# Side-chain substitutions in a minibinder against a putative WhiE II homolog

The starting design was a 65-residue minibinder directed at a bacterial putative WhiE II homolog. All structures and binding outcomes described here were estimated computationally, and none was measured.

Target sequence: MTTETPRIIHVDDAPPNRKRGGDLRAMLTPPAVGATSGFMGVAIIEPGDRIGEHYHPYSEEFVFVVAGELEVDLDGVTRPLRPDQGLMIPIGMRHRFRNVGSTEARMVFHLGPLAPRPELGHVDTEETGAEAGPPEPAGAAS

Starting binder sequence: MINFTDANYQEFEQAIQWYYEYGDDDEESAEKIWRLLLSQNGLSEEDISFDEFLELLKEAAFRLQ

The predicted pose of the binder on its target:
Amino acid sequence: MTTETPRIIHVDDAPPNRKRGGDLRAMLTPPAVGATSGFMGVAIIEPGDRIGEHYHPYSEEFVFVVAGELEVDLDGVTRPLRPDQGLMIPIGMRHRFRNVGSTEARMVFHLGPLAPRPELGHVDTEETGAEAGPPEPAGAAS
Amino acid sequence: MINFTDANYQEFEQAIQWYYEYGDDDEESAEKIWRLLLSQNGLSEEDISFDEFLELLKEAAFRLQ
């Protein structure tokens, strides 16, 4: 695989991922654009919704808030996040984002370095069963 | 239509697994992954149709078990 001219990706062309809550649009990824050092996307979070708690065992996560009023839990400690603010979340730190405002929130996220394989890139840490409706599926990472 | 060898299949499977891990399990996500994969590889719908891509996605999901 080679790329000769960098491609420009619109967020609407990225696949949605709602598995962890919100709408996570991983856009600038190894398969989409040939990225080697990390990947970048946009999180879109509706009022009252959240990105469930998780951590990244291989990657630092850099975020920049574009719009909306967010709170972030960092190893259980809640901090506000507002537009034009940035945050770097260290490797292994558990984090959760909540939209506490009344309008759509958007934040850019970048993870780097890449995990060795994509399924190793995150570990969900929301309490199992506490958030589920029907019987809980087996404990696989997502 | 593309002829798959073991090496081509493994490269595409890795890319599909990446998007499968970070995308929803529905046709909207599958179509977007398919289009991005075609674009990244300089391929067209004539090389890999969406129906063929869905079969590759099912194969990759089976192997991830």
């Amino acid at each position: 695989m080679t790329t000769e001219t960098p491609r420009i990706i619109h967020v609407d062309d990225a696949p949605p991922n709602r598995k962890r809550g919100g709408d996570l649009r991983a856009m600038l990824t190894p398969p989409a654009v040939g990225a080697t050092s990390g990947f970048m996307g946009v999180a879109i979070i509706e009022p009252g919704d959240r990105i469930g708690e998780h951590y990244h065992p291989y990657s630092e996560e850099f975020v920049f808030v574009v719009a909306g009023e967010l709170e972030v839990d960092l190893d259980g400690v809640t901090r506000p996040l507002r537009p034009d603010q940035g945050l770097m979340i260290p490797i292994g730190m558990r984090h959760r984002f909540r939209n506490v405002g009344s309008t759509e929130a958007r934040m850019v996220f970048h993870l780097g370095p890449l995990a060795p394989r994509p399924e190793l890139g995150h570990v969900d840490t929301e309490e199992t069963g506490a958030e589920a409706g029907p019987p809980e599926p087996a404990g696989a990472a997502s | 239509m593309i002829n798959f060898t073991d090496a081509n299949y493994q490269e595409f499977e890795q890319a599909i697994q990446w998007y499968y891990e970070y995308g929803d399990d529905d046709e909207e996500s599958a179509e977007k992954i398919w289009r991005l994969l075609l674009s990244q590889n300089g391929l067209s719908e004539e090389d890999i149709s969406f129906d063929e891509f869905l079969e590759l996605l099912k194969e990759a999901a089976f192997r991830l078990q």

The binder met the target through helix 1, helix 2 and the loop between them. In helix 1, Trp18 lay against target Thr29, Pro30, Pro31, Phe39 and Pro118, with Tyr19, Glu21 and Tyr22 extending the contact. The binder loop ran alongside target residues Pro16 to Lys19, making backbone hydrogen bonds. Helix 2 covered target Asp12 to Pro16 and reached Arg7 and Ala32. Each mutant was made from, and compared with, the best design so far, termed the working design.

## Leucine 36 to isoleucine

Leu36, in binder helix 2, grazed target Ile9, Asp13, Pro15 and Ala32. Isoleucine was evaluated in its place, and the predicted effect on binding was neutral. Ile36 packed against target Ala32, suggesting that this loosely filled site accepted either aliphatic shape. Leucine was retained.

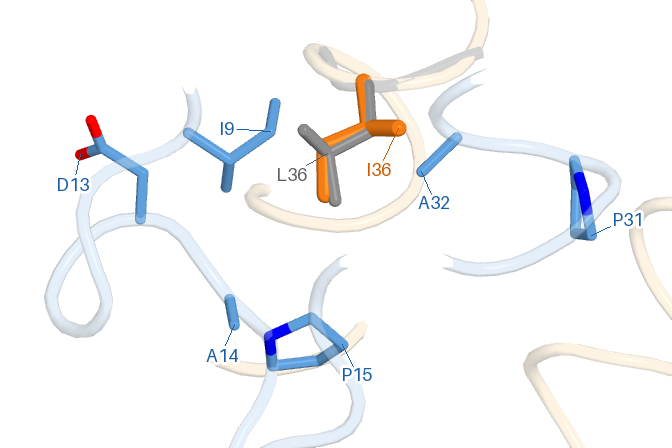
Leucine 36 to isoleucine near target Ile9, Asp13, Pro15 and Ala32, with the old side chain gray, the new one orange and target residues blue. These views use one predicted model apiece and draw its polar contacts as dashes; the description keeps to bonds found in a majority of the models.

## Tyrosine 20 to lysine

Tyr20, in binder helix 1, touched the target only through a backbone hydrogen bond to Lys19. With lysine here, the binder was predicted to bind more strongly. Lys20 kept that bond, while binder Tyr22 lost its contact with target His122 and its hydrogen bond to the Pro118 backbone. These changes did not explain the gain. The mutant became the working design.

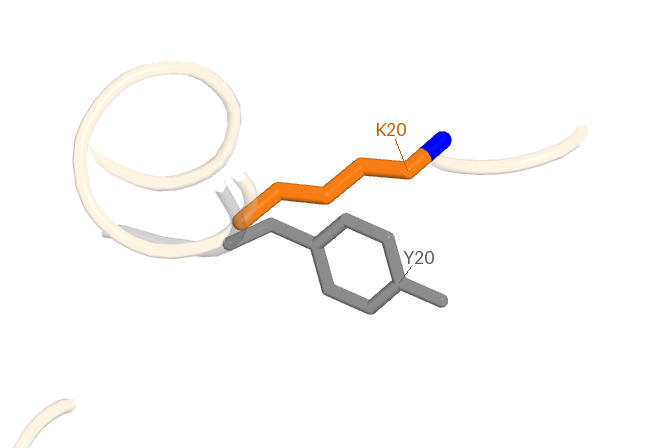
Tyrosine 20 to lysine, with no target residue near enough to be drawn.

## Leucine 36 to phenylalanine

In the working design, Leu36 lightly touched target Ile9, Asp13, Ala14 and Pro15. For phenylalanine, the computed verdict was unfavorable. The mutant could not be placed reliably on the target and was discarded. Since isoleucine had been tolerated, the larger, rigid ring probably exceeded the available space.

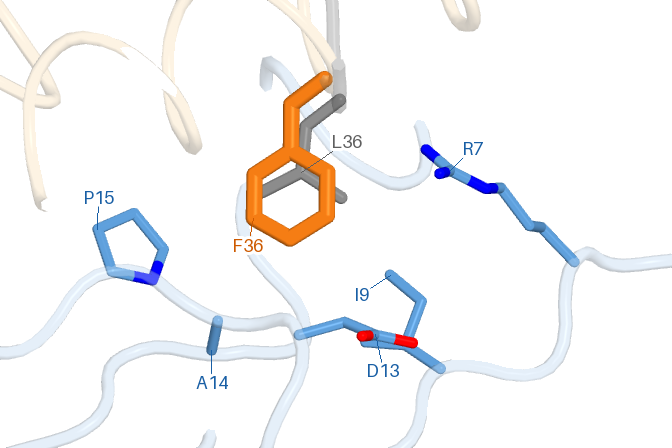
Leucine 36 to phenylalanine near target Arg7, Ile9, Asp13, Ala14 and Pro15.

## Aspartate 24 to asparagine

Asp24, in the binder loop, packed against target Asn17 and Arg18, formed a salt bridge with Arg18, and hydrogen-bonded to the backbones of Pro16 and Arg18. Asparagine was assessed, and the predicted effect was unfavorable. The hydrogen bonds survived, but the packing and salt bridge disappeared, as did a salt bridge from binder Asp25 to target Lys19. Because asparagine is similar in size but neutral, this basic target loop appeared to prefer a negative charge. Aspartate was kept.

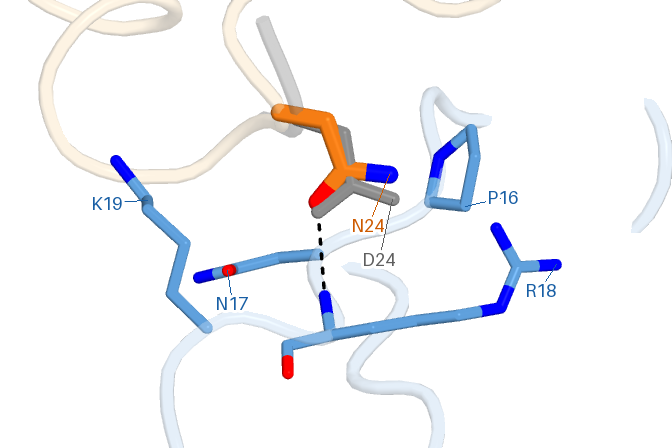
Aspartate 24 to asparagine beside target Pro16, Asn17, Arg18 and Lys19.

## Tyrosine 22 to histidine

Tyr22, at the end of binder helix 1, rested on target Ala26, Phe39 and Pro118. With histidine, the binder was expected to bind much less strongly. No dependable binding arrangement emerged, and the mutant was dropped. The smaller, more polar ring may have covered this nonpolar patch poorly.

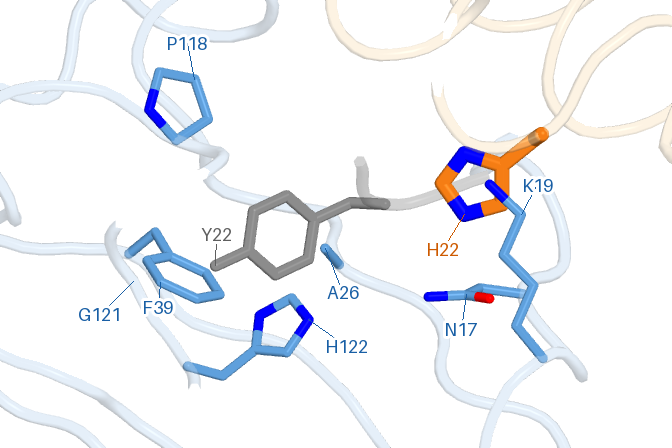
Tyrosine 22 to histidine, overlaid on the earlier design's pose, near target Ala26, Phe39, Pro118 and His122.

## Aspartate 24 to tryptophan

Binder Asp24, with its hydrogen bonds and salt bridge to the target loop, was next replaced by tryptophan. The modelled verdict was strongly unfavorable. The mutant's position on the target was uncertain, and it was set aside. Tryptophan removed the charge, as asparagine had, and its bulk probably also disturbed the close pairing of the loops.

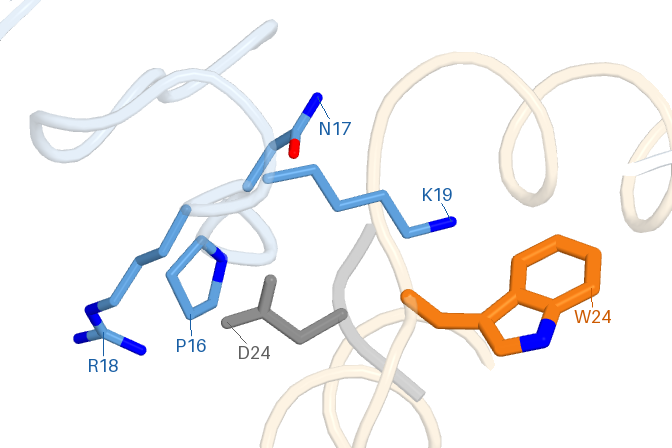
Aspartate 24 to tryptophan beside target Pro16, Asn17, Arg18 and Lys19.

## Serine 29 to phenylalanine

Ser29, in binder helix 2, hydrogen-bonded to the backbone of target Pro16. Phenylalanine was tested here, and the predicted effect was highly unfavorable. No reliable complex was obtained, so serine stayed. A side chain this close to the target backbone likely had no room to grow into a ring.

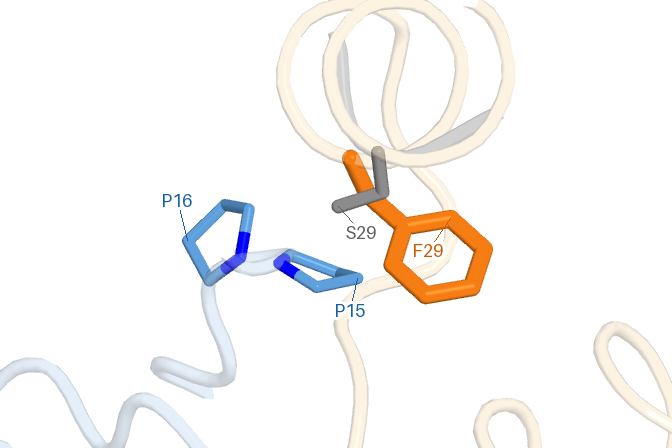
Serine 29 to phenylalanine next to target Pro15 and Pro16.

## Glutamine 17 to asparagine

Gln17, in binder helix 1, contacted target Pro118 and hydrogen-bonded to Glu119. With asparagine, the binder was predicted to bind about as strongly. The shorter amide lost the bond and only brushed Pro118. Binder Tyr22 regained target His122, while binder Gln40 lost target Pro31. The hydrogen bond thus seemed dispensable, although the working design kept glutamine.

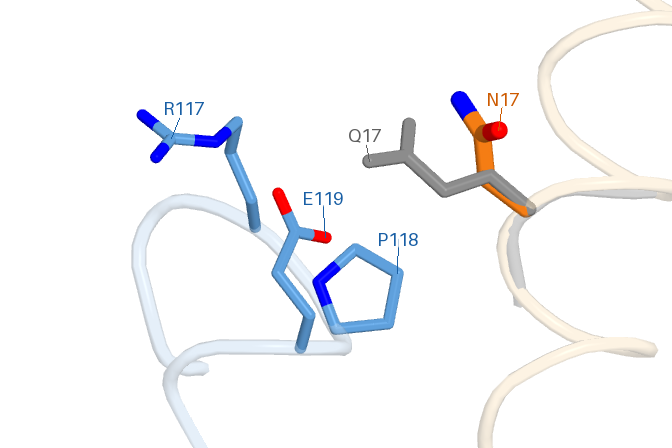
Glutamine 17 to asparagine near target Arg117, Pro118 and Glu119.

## Serine 29 to isoleucine

Binder Ser29, the hydrogen-bond partner of the target Pro16 backbone, was also changed to isoleucine. The computed verdict was strongly unfavorable. As with phenylalanine, the binder could not be positioned with confidence, suggesting that even a branched aliphatic group was too large. The substitution was not adopted.

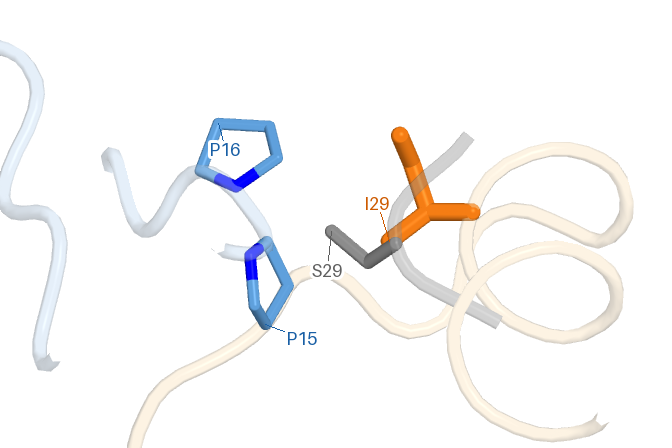
Serine 29 to isoleucine next to target Pro15 and Pro16.

## Serine 39 to asparagine

Ser39, late in binder helix 2, hydrogen-bonded to target Arg7. Asparagine was evaluated, and its predicted effect was neutral. Asn39 bonded to Arg7 through its backbone, and binder Gln40 lost contact with target Pro31. The serine hydroxyl appeared replaceable, but the working design was unchanged.

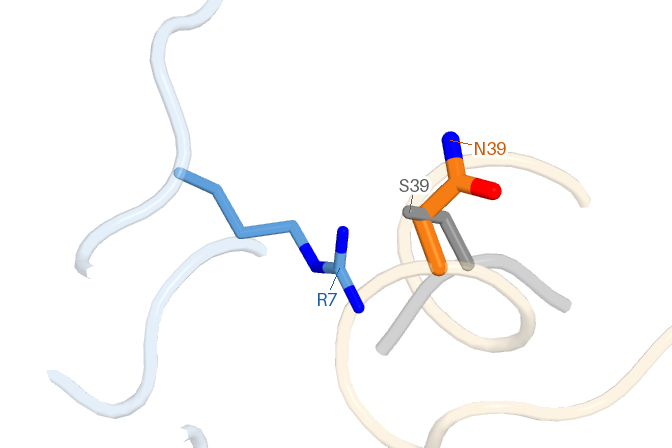
Serine 39 to asparagine beside target Arg7.

## Tryptophan 18 to tyrosine

Trp18, in binder helix 1, spanned target Thr29, Pro30, Pro31, Phe39 and Pro118. With tyrosine, the binder was expected to bind less strongly. Tyr18 still reached the prolines but not Thr29 or Phe39, and binder Gln40 again lost target Pro31. The broader indole ring probably filled this largely nonpolar site better, and tryptophan was retained.

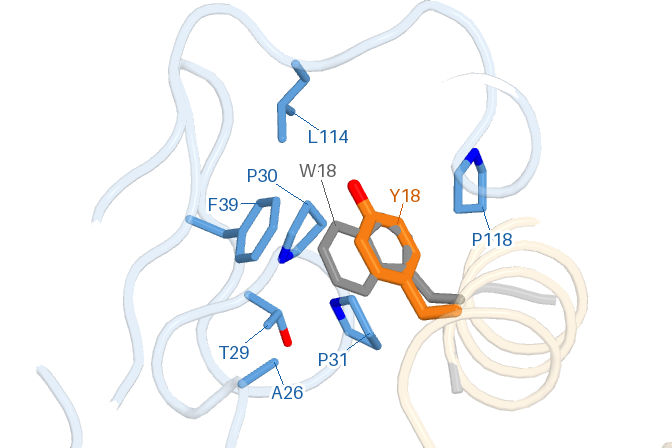
Tryptophan 18 to tyrosine among target Thr29, Pro30, Pro31, Phe39 and Pro118.

## Glycine 23 to alanine

Gly23, at the start of the binder loop, made a backbone hydrogen bond to target Lys19. For alanine, the modelled verdict was strongly favorable. Ala23 kept the bond and added packing against target Pro15, while binder Leu37 replaced Gln40 in contacting target Pro31. The methyl group likely filled a small gap and may also have stiffened the loop. This mutant, carrying Lys20 and Ala23, became the working design.

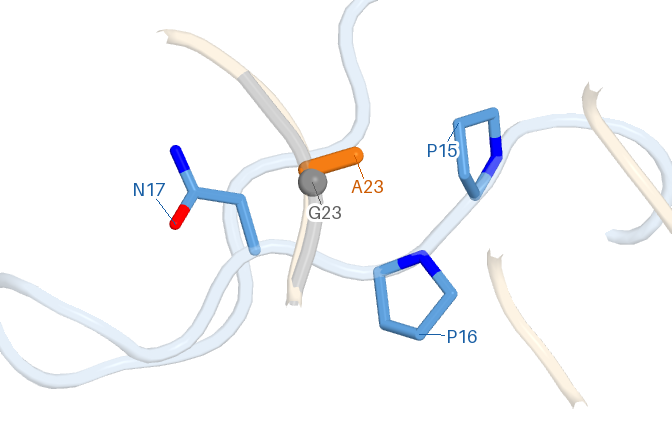
Glycine 23 to alanine near target Pro15, Pro16 and Asn17.

## Glutamate 21 to alanine

Glu21, in binder helix 1, lay against target Pro118 and Glu119. Alanine was assessed, and the predicted effect was unfavorable. Ala21 reached only Pro118, and binder Lys32 lost its packing on target Asp13. Glutamate had formed no salt bridge, so its length may have mattered more than its charge. It was kept.

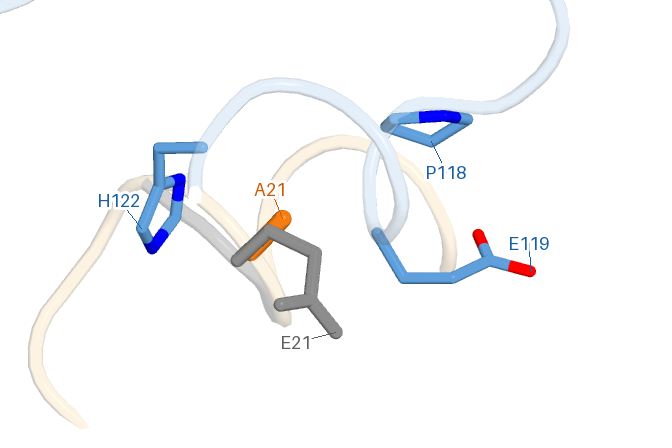
Glutamate 21 to alanine near target Pro118, Glu119 and His122.

## Serine 29 to alanine

Binder Ser29 still hydrogen-bonded to the target Pro16 backbone. With alanine, the binder was predicted to bind about equally well. Ala29 packed against Pro16 instead, and binder Glu28 gained a salt bridge to target Arg18. Together with the phenylalanine and isoleucine mutants, this suggested that small size mattered more than the hydroxyl. Serine remained in the working design.

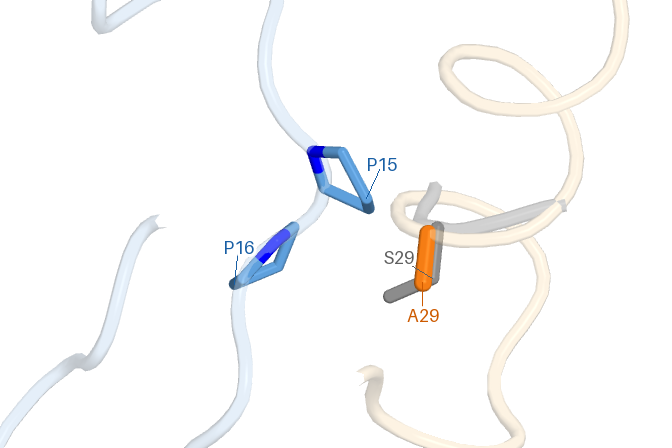
Serine 29 to alanine next to target Pro15 and Pro16.

## Glutamate 11 to asparagine

Glu11, in binder helix 1, had no persistent contact with the target. For asparagine, the computed verdict was neutral. Asn11 also stayed out of the interface, which likely accounted for the result. The substitution was not carried forward.

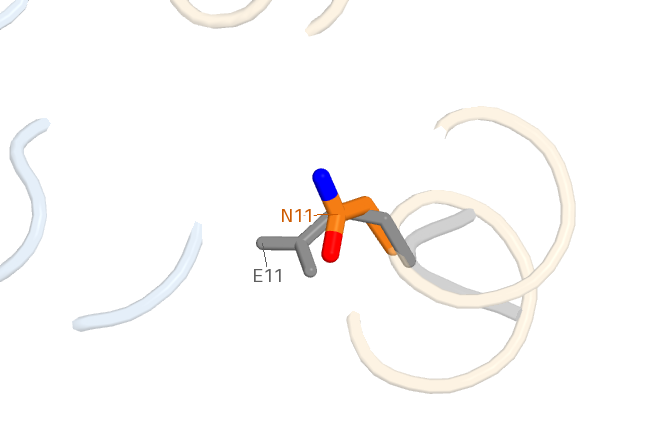
Glutamate 11 to asparagine, with no target residue within drawing range.

## Aspartate 24 to tryptophan, with Ala23 present

In the working design, Asp24 packed against target Pro16, Asn17 and Arg18 and hydrogen-bonded to the Pro16 and Arg18 backbones, although its salt bridge was no longer seen. Tryptophan was evaluated again, and the predicted effect was highly unfavorable. Once more no reliable complex emerged, suggesting that Ala23 had not made the site any more tolerant of bulk. Aspartate was retained.

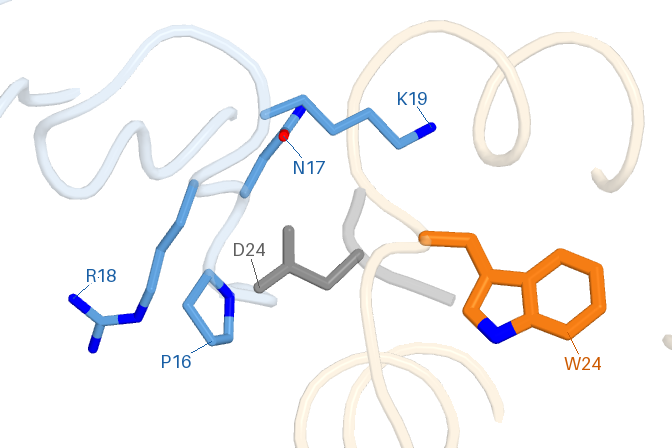
Aspartate 24 to tryptophan in the Ala23 design, beside target Pro16, Asn17, Arg18 and Lys19.

## Serine 39 to alanine

Binder Ser39 remained hydrogen-bonded to target Arg7. With alanine, the binder was expected to bind about as strongly. Ala39 simply packed against Arg7, implying that the hydrogen bond contributed little. The working design was left as it stood.

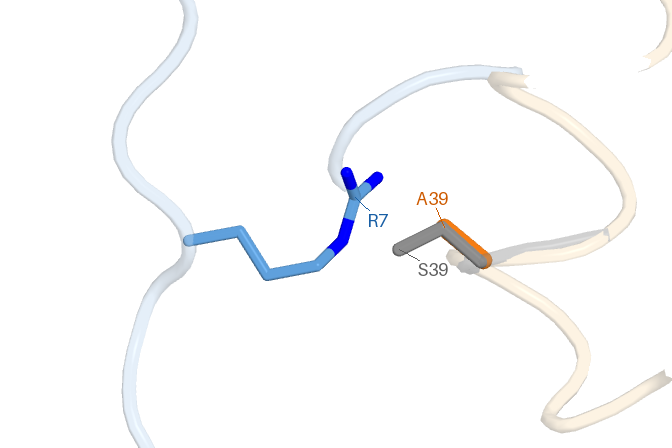
Serine 39 to alanine beside target Arg7.

## Serine 39 to leucine

The same binder serine, bonded to target Arg7, was replaced by leucine. The modelled verdict was neutral. Leu39 made a backbone hydrogen bond to Arg7, as asparagine had. Tolerance of small, polar and hydrophobic residues suggested a peripheral position, and serine was kept.

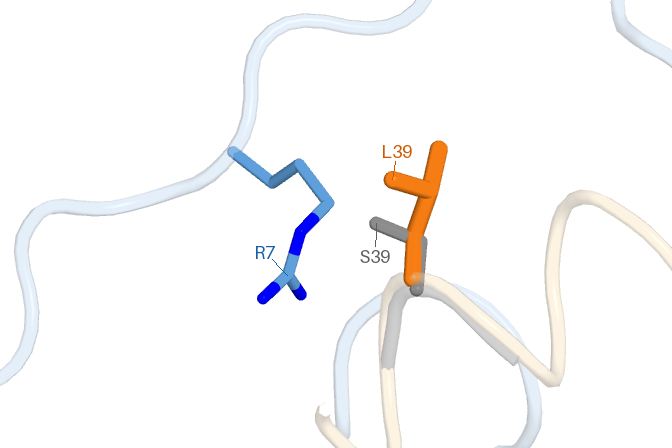
Serine 39 to leucine beside target Arg7.

## Final design and interface preferences

The best design carried tyrosine 20 to lysine and glycine 23 to alanine. It was predicted to bind far better than the starting design, and its interface was modelled with confidence.

Final binder sequence: MINFTDANYQEFEQAIQWYKEYADDDEESAEKIWRLLLSQNGLSEEDISFDEFLELLKEAAFRLQ

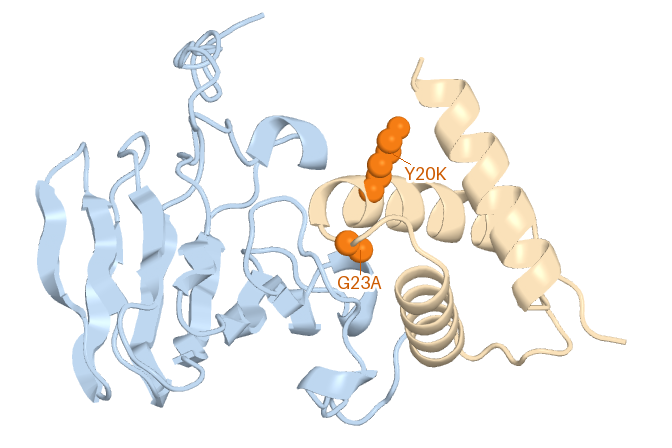
The final complex, with the target pale blue, the binder pale orange and the side chains that differ from the start as orange spheres.

The predictions favored large aromatic residues on the target's nonpolar surface: tryptophan at binder position 18, across Pro30, Pro31, Phe39 and Pro118, and tyrosine at 22, against Phe39 and Pro118. Glutamate at binder position 21 covered the adjoining edge better than alanine. Binder Tyr19, Lys32 and Ile33 also packed on target Pro15 but were not varied.

Along target Pro15 to Lys19, the predictions favored a close fit with backbone hydrogen bonds. The binder did best with alanine at 23, a compact acidic residue at 24, and serine or alanine at 29. Lysine was preferred to tyrosine at binder position 20, for reasons that remained unclear. Position 36 accepted leucine or isoleucine, and positions 11, 17 and 39 tolerated the substitutions tried. The changes to avoid, by these predictions, were smaller rings at 18 or 22, truncation at 21, loss of charge at 24, and added bulk at 24, 29 or 36.